Client: The target is an RNA-binding S4 domain-containing protein from Hyphomicrobiales.

Target sequence: MPGTPPPPAGAEPARQRLDKWLWFTRVVKTRSLAARLVTEGHVRVNSVRVETASKAVKPGDVVTVALERHVRVLKVLAGGERRGPAPEAQTLYEDLAPRPSPSAGADAESDADEADG

Starting minibinder: SSIEEEDEELERMMKRFAKEKGLSEKDYDEVEDAYLDVVNHNGSVEAQYRTFKETVKKFLAKKAQ

A model of the two together, with the target as the first chain:
Amino acid sequence: MPGTPPPPAGAEPARQRLDKWLWFTRVVKTRSLAARLVTEGHVRVNSVRVETASKAVKPGDVVTVALERHVRVLKVLAGGERRGPAPEAQTLYEDLAPRPSPSAGADAESDADEADG
Amino acid sequence: SSIEEEDEELERMMKRFAKEKGLSEKDYDEVEDAYLDVVNHNGSVEAQYRTFKETVKKFLAKKAQ
Repeated sequence: MPGTPPPPAGAEPARQRLDKWLWFTRVVKTRSLAARLVTEGHVRVNSVRVETASKAVKPGDVVTVALERHVRVLKVLAGGERRGPAPEAQTLYEDLAPRPSPSAGADAESDADEADG
Repeated sequence: SSIEEEDEELERMMKRFAKEKGLSEKDYDEVEDAYLDVVNHNGSVEAQYRTFKETVKKFLAKKAQ
């Protein structure tokens, strides 16, 4: 069936700095913390450790973030335009390691042996 | 954590300085990208803040051209 045009030349999926993406998604509270996590080696993109905060990510990439109390595994769906409220931030990724129950999946993430958040 | 507290304090200092210098939100976003490309995260908070101030200064000088 004709009628599926090729993607336009130069119409790349949105590429966005890894540190900014981590901030837009609300994975991290500040740009500085996001950049620090990357440069200190706590972030992987497609299973490869990345230490450059400005590394570009694109839709389809899988970002793994080792946070103080837990690990996030997120598939990039889009770049953001701002750090919006949580529902908007959640449209930027698919959570590949969601936590439906903290009791069974709670690793050493709690300071007080409570369910993790 | 004390690292998160330090980063939050640094961000407050950065935003206050940018506001005092009249940077718009768009200006701040551009300056922050440039700053994060060059900052040494292992430096003291004071050293990191100094790096930010220099980045703002360069941005404003370029904008004035």

Consultant: All structures and binding outcomes here are computed by a model, not measured.

Client: The first trial combines I3A and E8A in binder helix 1 with L36R in helix 2. I3 grazes target R36, E8 forms a salt bridge with target K29, and L36 rests against target R31 and A35.

Consultant: Predicted binding is far weaker. Neither alanine holds a steady contact, and the new arginine lies against target R31. Charge repulsion is a plausible cause, though the mutations aren't separated.

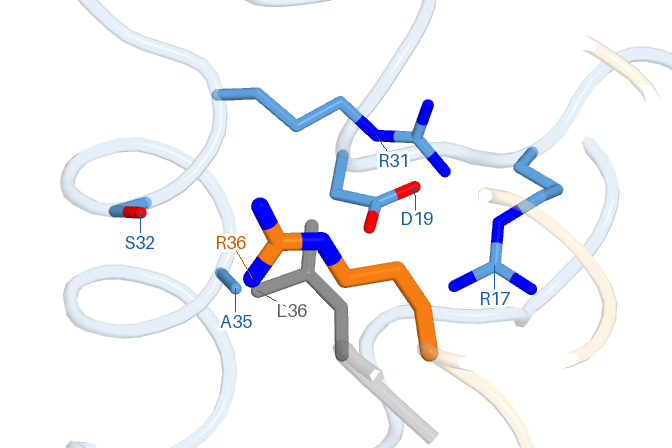
L36R near target R31 and A35, with the old side chain gray, the new one orange and target residues blue. Each close-up shows one of several predicted models, with close polar atoms joined by dashes; the description keeps to bonds found in a majority of the models.

Client: What about D33S in helix 2? The aspartate bridges to target K20 and R31, and meets R17 through packing and a backbone hydrogen bond.

Consultant: It scores below the starting design, our incumbent. Serine still touches R17 and hydrogen-bonds to R31, but that probably doesn't repay the lost salt bridges.

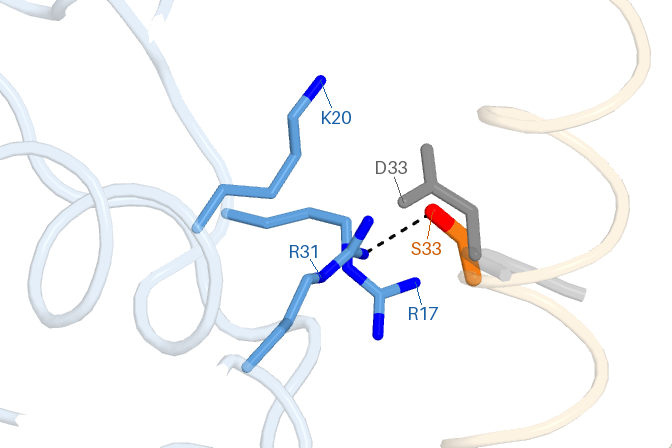
D33S with target R17, K20 and R31.

Client: Further along that helix, D37 pairs with target R17. How does D37Q fare?

Consultant: It is predicted to impair binding greatly. Glutamine only brushes R17, and binder D33 loses its backbone hydrogen bond there. The negative charge appears to anchor that arginine.

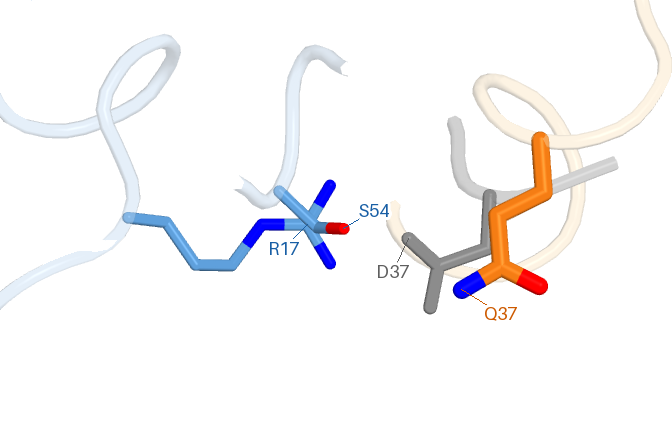
D37Q beside target R17 and S54.

Client: And E8K, at the glutamate that pairs with target K29?

Consultant: Predicted binding is weaker. Lysine puts a positive charge near K29 in place of the salt bridge, an exchange that seems costly in this particular design.

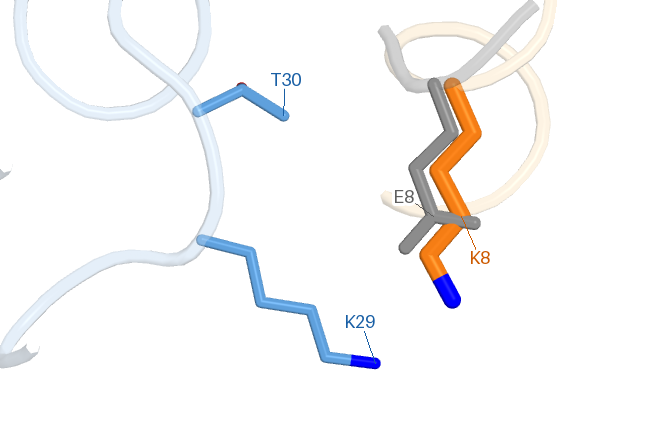
E8K near target K29 and T30.

Client: Next come I3L, E32R and D33E. I3 skims target R36, E32 in helix 2 packs and pairs with target R31, and D33 engages target R17, K20 and R31.

Consultant: The trio scores far below the incumbent, and the binder can't be placed reliably. An arginine facing target R31 may be repelled, but no single mutation can be blamed.

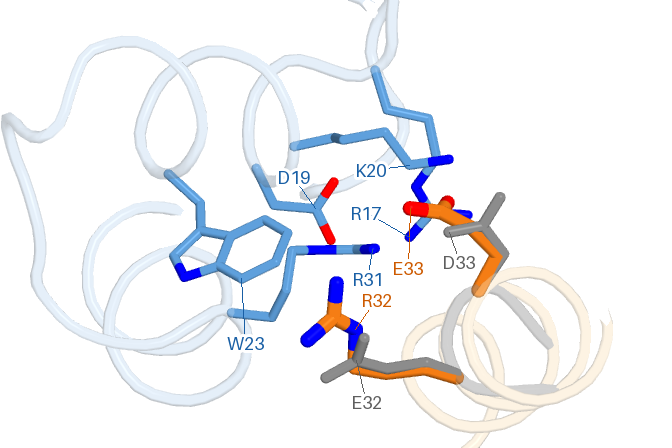
D33E and E32R laid onto the earlier design's pose, near target R17, K20 and R31.

Client: What of E11P, E32S and D33N? E11, in helix 1, leans on target T30, and the other two both bridge to target R31.

Consultant: Predicted binding is much weaker, with no dependable pose. These mutations remove acids facing a basic surface, and proline can disrupt a helix, so either effect could contribute.

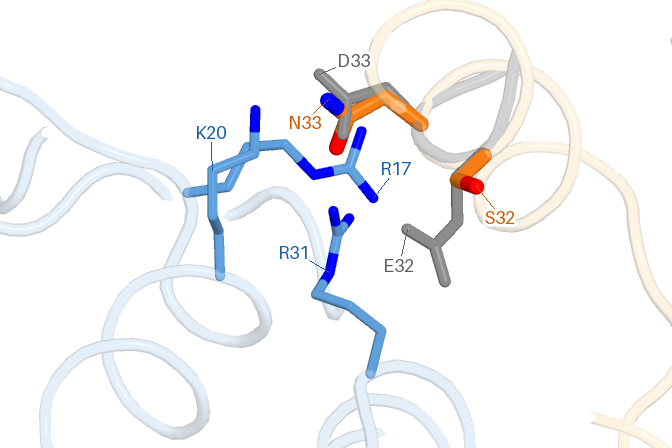
D33N and E32S laid onto the earlier design's pose, with target R17, K20 and R31.

Client: And E32P alone, replacing that partner of target R31?

Consultant: It scores far below the incumbent, and the binding geometry is uncertain. Proline lacks both the charge and the backbone NH a helix uses, so the damage could be electrostatic, structural or both.

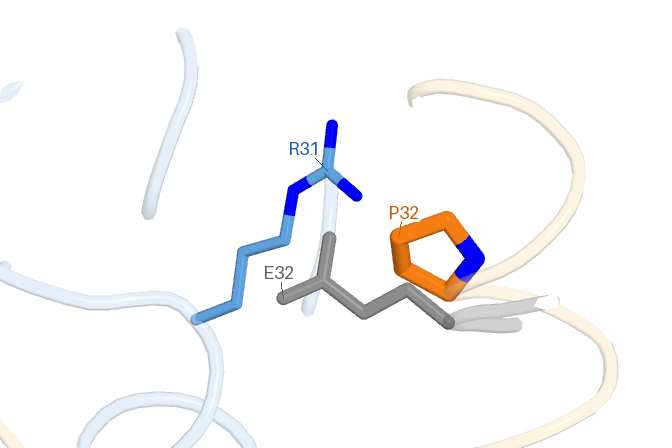
E32P beside target R31.

Client: Binder H41 sits in a loop against target A35, R36 and T39, with a backbone hydrogen bond to R36. What does H41F do?

Consultant: Predicted binding is stronger, making this the incumbent. Phenylalanine covers the same residues without the hydrogen bond, while binder D7 gains one to target T30. A more hydrophobic ring probably suits the patch's methyl groups and arginine stem.

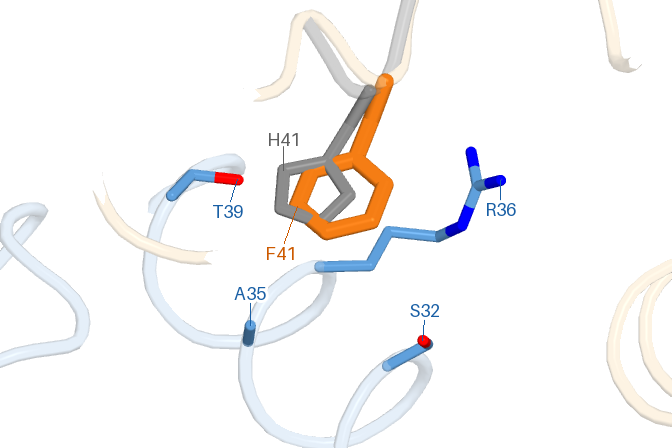
H41F with target A35, R36 and T39.

Client: Then F41E, on that same patch?

Consultant: It is predicted to impair binding severely, and no trustworthy pose emerges. A carboxylate is presumably a poor substitute for the ring's nonpolar packing.

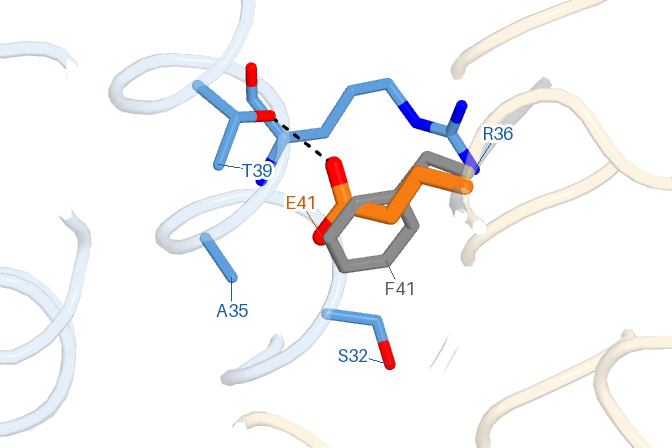
F41E with target A35, R36 and T39.

Client: How about L36A, at the leucine lying against target R31 and A35?

Consultant: Predicted binding is far weaker. The binder shifts, with alanine touching target R31 and S32, and binder I3 settling against target R36, E40 and H42. Binder D29 loses its salt bridge to target K20, and D7 its hydrogen bond to target T30. Leucine's bulk likely keeps the binder seated.

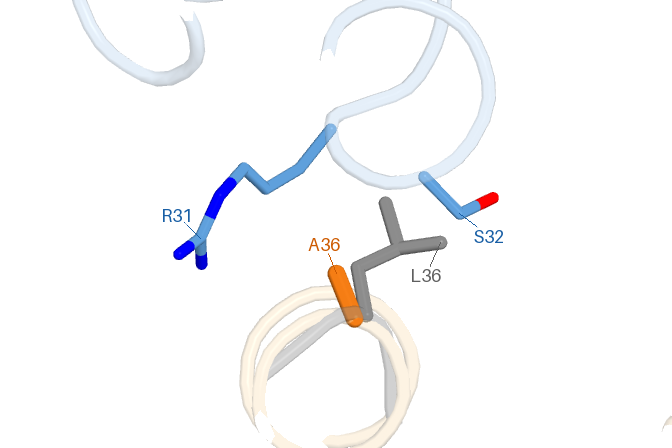
L36A near target R31 and S32, with the old binder laid onto the new pose.

Client: In the incumbent, E11 only just reaches target T30. What happens with E11D?

Consultant: It is predicted to improve binding and is carried forward. Aspartate packs against T30, suggesting that the shorter acid fits better, even though binder E4 now sits near the like-charged target E68.

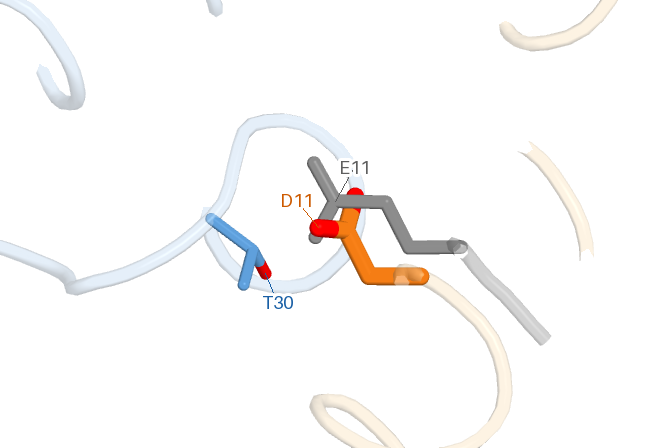
E11D beside target T30.

Client: And E4W, replacing that helix 1 glutamate near target E68?

Consultant: It scores level with the incumbent and isn't kept. Tryptophan lies against target L33 and E68, but neither that packing nor removing the like charge appears to bring a net gain.

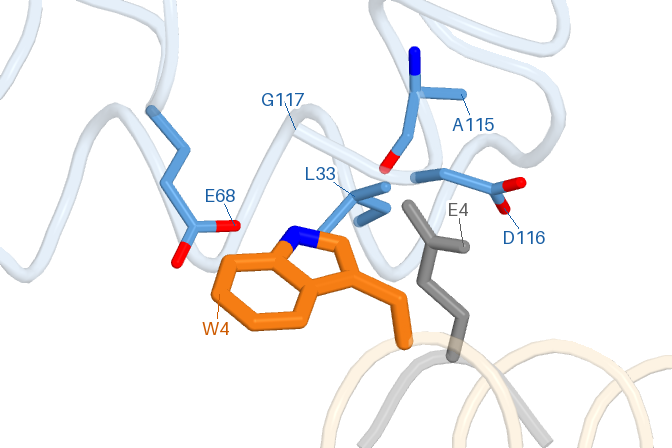
E4W with target L33 and E68.

Client: Binder E8 still pairs with target K29. What does E8R give?

Consultant: Predicted binding is about unchanged, and E8 stays. Arginine puts a positive charge near K29, as lysine did. The contacts don't explain the different outcomes, and both side chain and background differ.

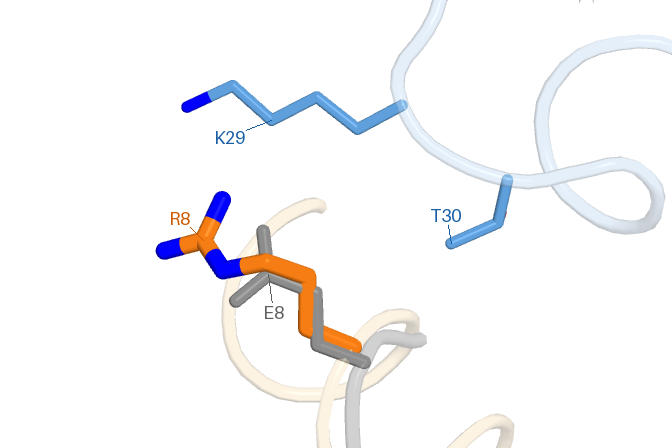
E8R near target K29 and T30.

Client: What about Y35Q in helix 2? The tyrosine makes only glancing contact with target S32.

Consultant: It scores far below the incumbent. Glutamine has no stable target contact, but so small a loss hardly explains the result. Tyrosine may support the binder's own fold.

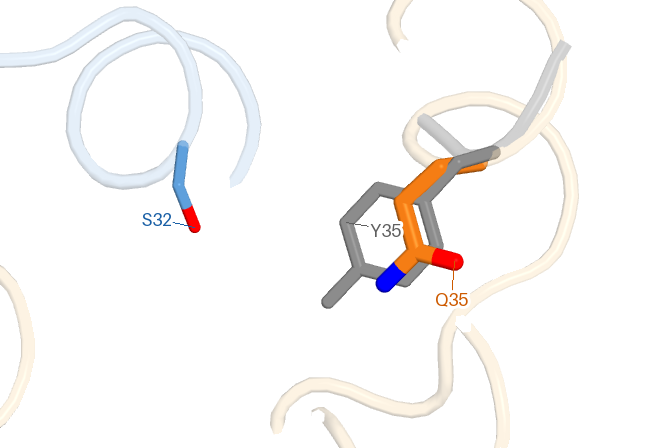
Y35Q beside target S32.

Client: Now D11E, E32Y and F41H. D11 touches target T30, E32 pairs with target R31, and F41 covers target A35, R36 and T39.

Consultant: Predicted binding is much weaker. Glutamate merely skims target W23, T30 and R31, tyrosine meets R31 without a salt bridge, and histidine misses T39. Two earlier gains are reversed, so the share due to E32Y is unknown.

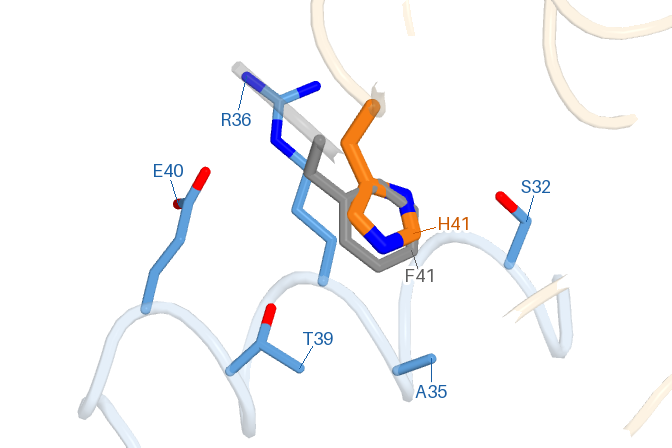
F41H with target A35, R36 and T39.

Client: In helix 1, D7 hydrogen-bonds to target T30 and rests on T30 and L33. How does D7N compare?

Consultant: It scores about the same, so the incumbent stands. Asparagine retains only the L33 contact, which suggests the charge and hydrogen bond are dispensable.

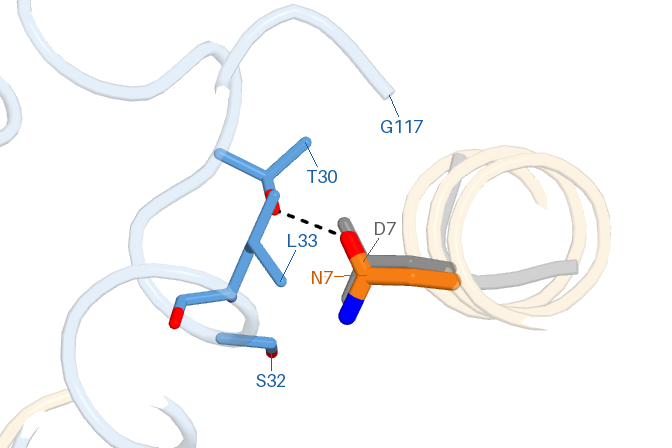
D7N near target T30, S32 and L33.

Client: What about D7M, D33S and G43L together? D7 has those same contacts, D33 bridges to target R17, K20 and R31, and the binder's loop residue G43 has no steady partner.

Consultant: The combination scores above the incumbent and replaces it. Methionine nestles against target S32 and L33, serine hydrogen-bonds to target R31, and leucine makes no lasting target contact. D33S alone impaired predicted binding earlier, so methionine packing or a loop effect may outweigh it, but neither is isolated.

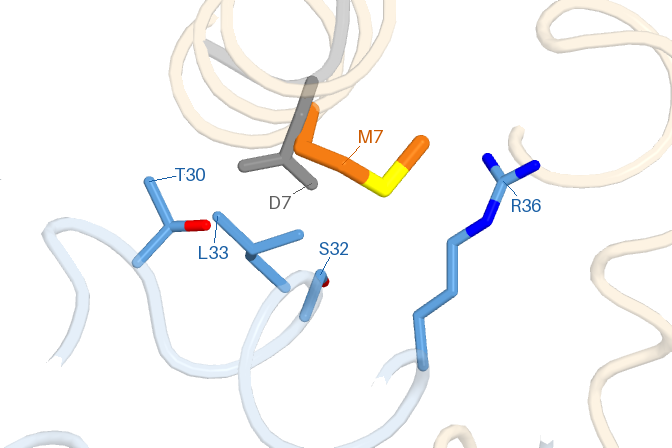
D7M with target T30, S32, L33 and R36.

Client: And I3V, E4D and E32V? I3 now lies against target R36 and E4 against target L33, while E32 pairs with target R31.

Consultant: Predicted binding is weaker. The shorter V3 and D4 scarcely reach their partners, and V32 touches R31 without a salt bridge. Lost reach, lost charge or both may be responsible.

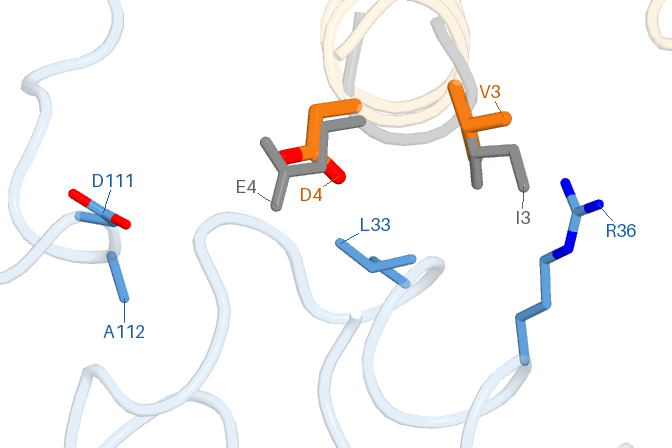
E4D and I3V near target L33 and R36.

Client: Binder L36 now sits against target R31, S32 and A35. What does L36Y do?

Consultant: It is predicted to impair binding sharply. Tyrosine keeps those contacts and adds a hydrogen bond to the S32 backbone, so the contacts don't account for the drop. With alanine also faring poorly, the site seems to prefer leucine's size and shape.

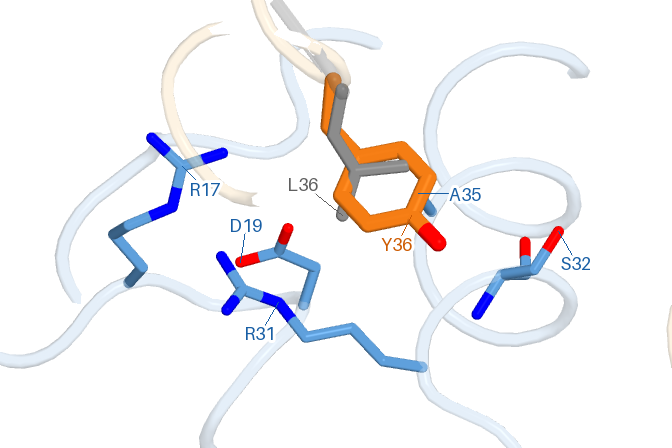
L36Y with target R31, S32 and A35.

Client: Which design is best overall?

Consultant: The one carrying D7M, E11D, D33S, H41F and G43L. It scores far above the start, and its interface is modelled with confidence.

Final sequence: SSIEEEMEELDRMMKRFAKEKGLSEKDYDEVESAYLDVVNFNLSVEAQYRTFKETVKKFLAKKAQ

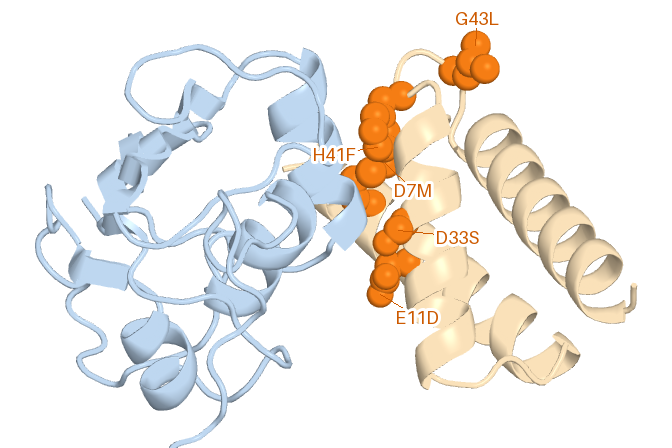
The whole final complex, with the target pale blue, the binder pale orange and side chains that differ from the start as orange spheres.

Client: So what does this target want from a binder?

Consultant: The predictions favor acids facing its basic residues, beside well-fitted nonpolar packing. In helix 2, that means D37 for target R17, with D29 and E32 for target K20 and R31. The evidence is clearest for D37, since D29 is never mutated and E32 changes alone only to proline. Packing is best served by leucine at binder position 36, against target R31, S32 and A35, and phenylalanine at 41, against target A35 and R36.

They also favor a short acid at binder position 11, beside target T30, and keeping Y35 despite its slight contact. Binder M7, S33 and L43 are supported only as a set, while positions 4 and 7 tolerate some variety and charge reversal at 8 brings no gain. The predictions argue against neutralizing D37, shrinking or enlarging L36, placing an acid at 41, putting proline in the helices, or removing several acids from the binding face at once.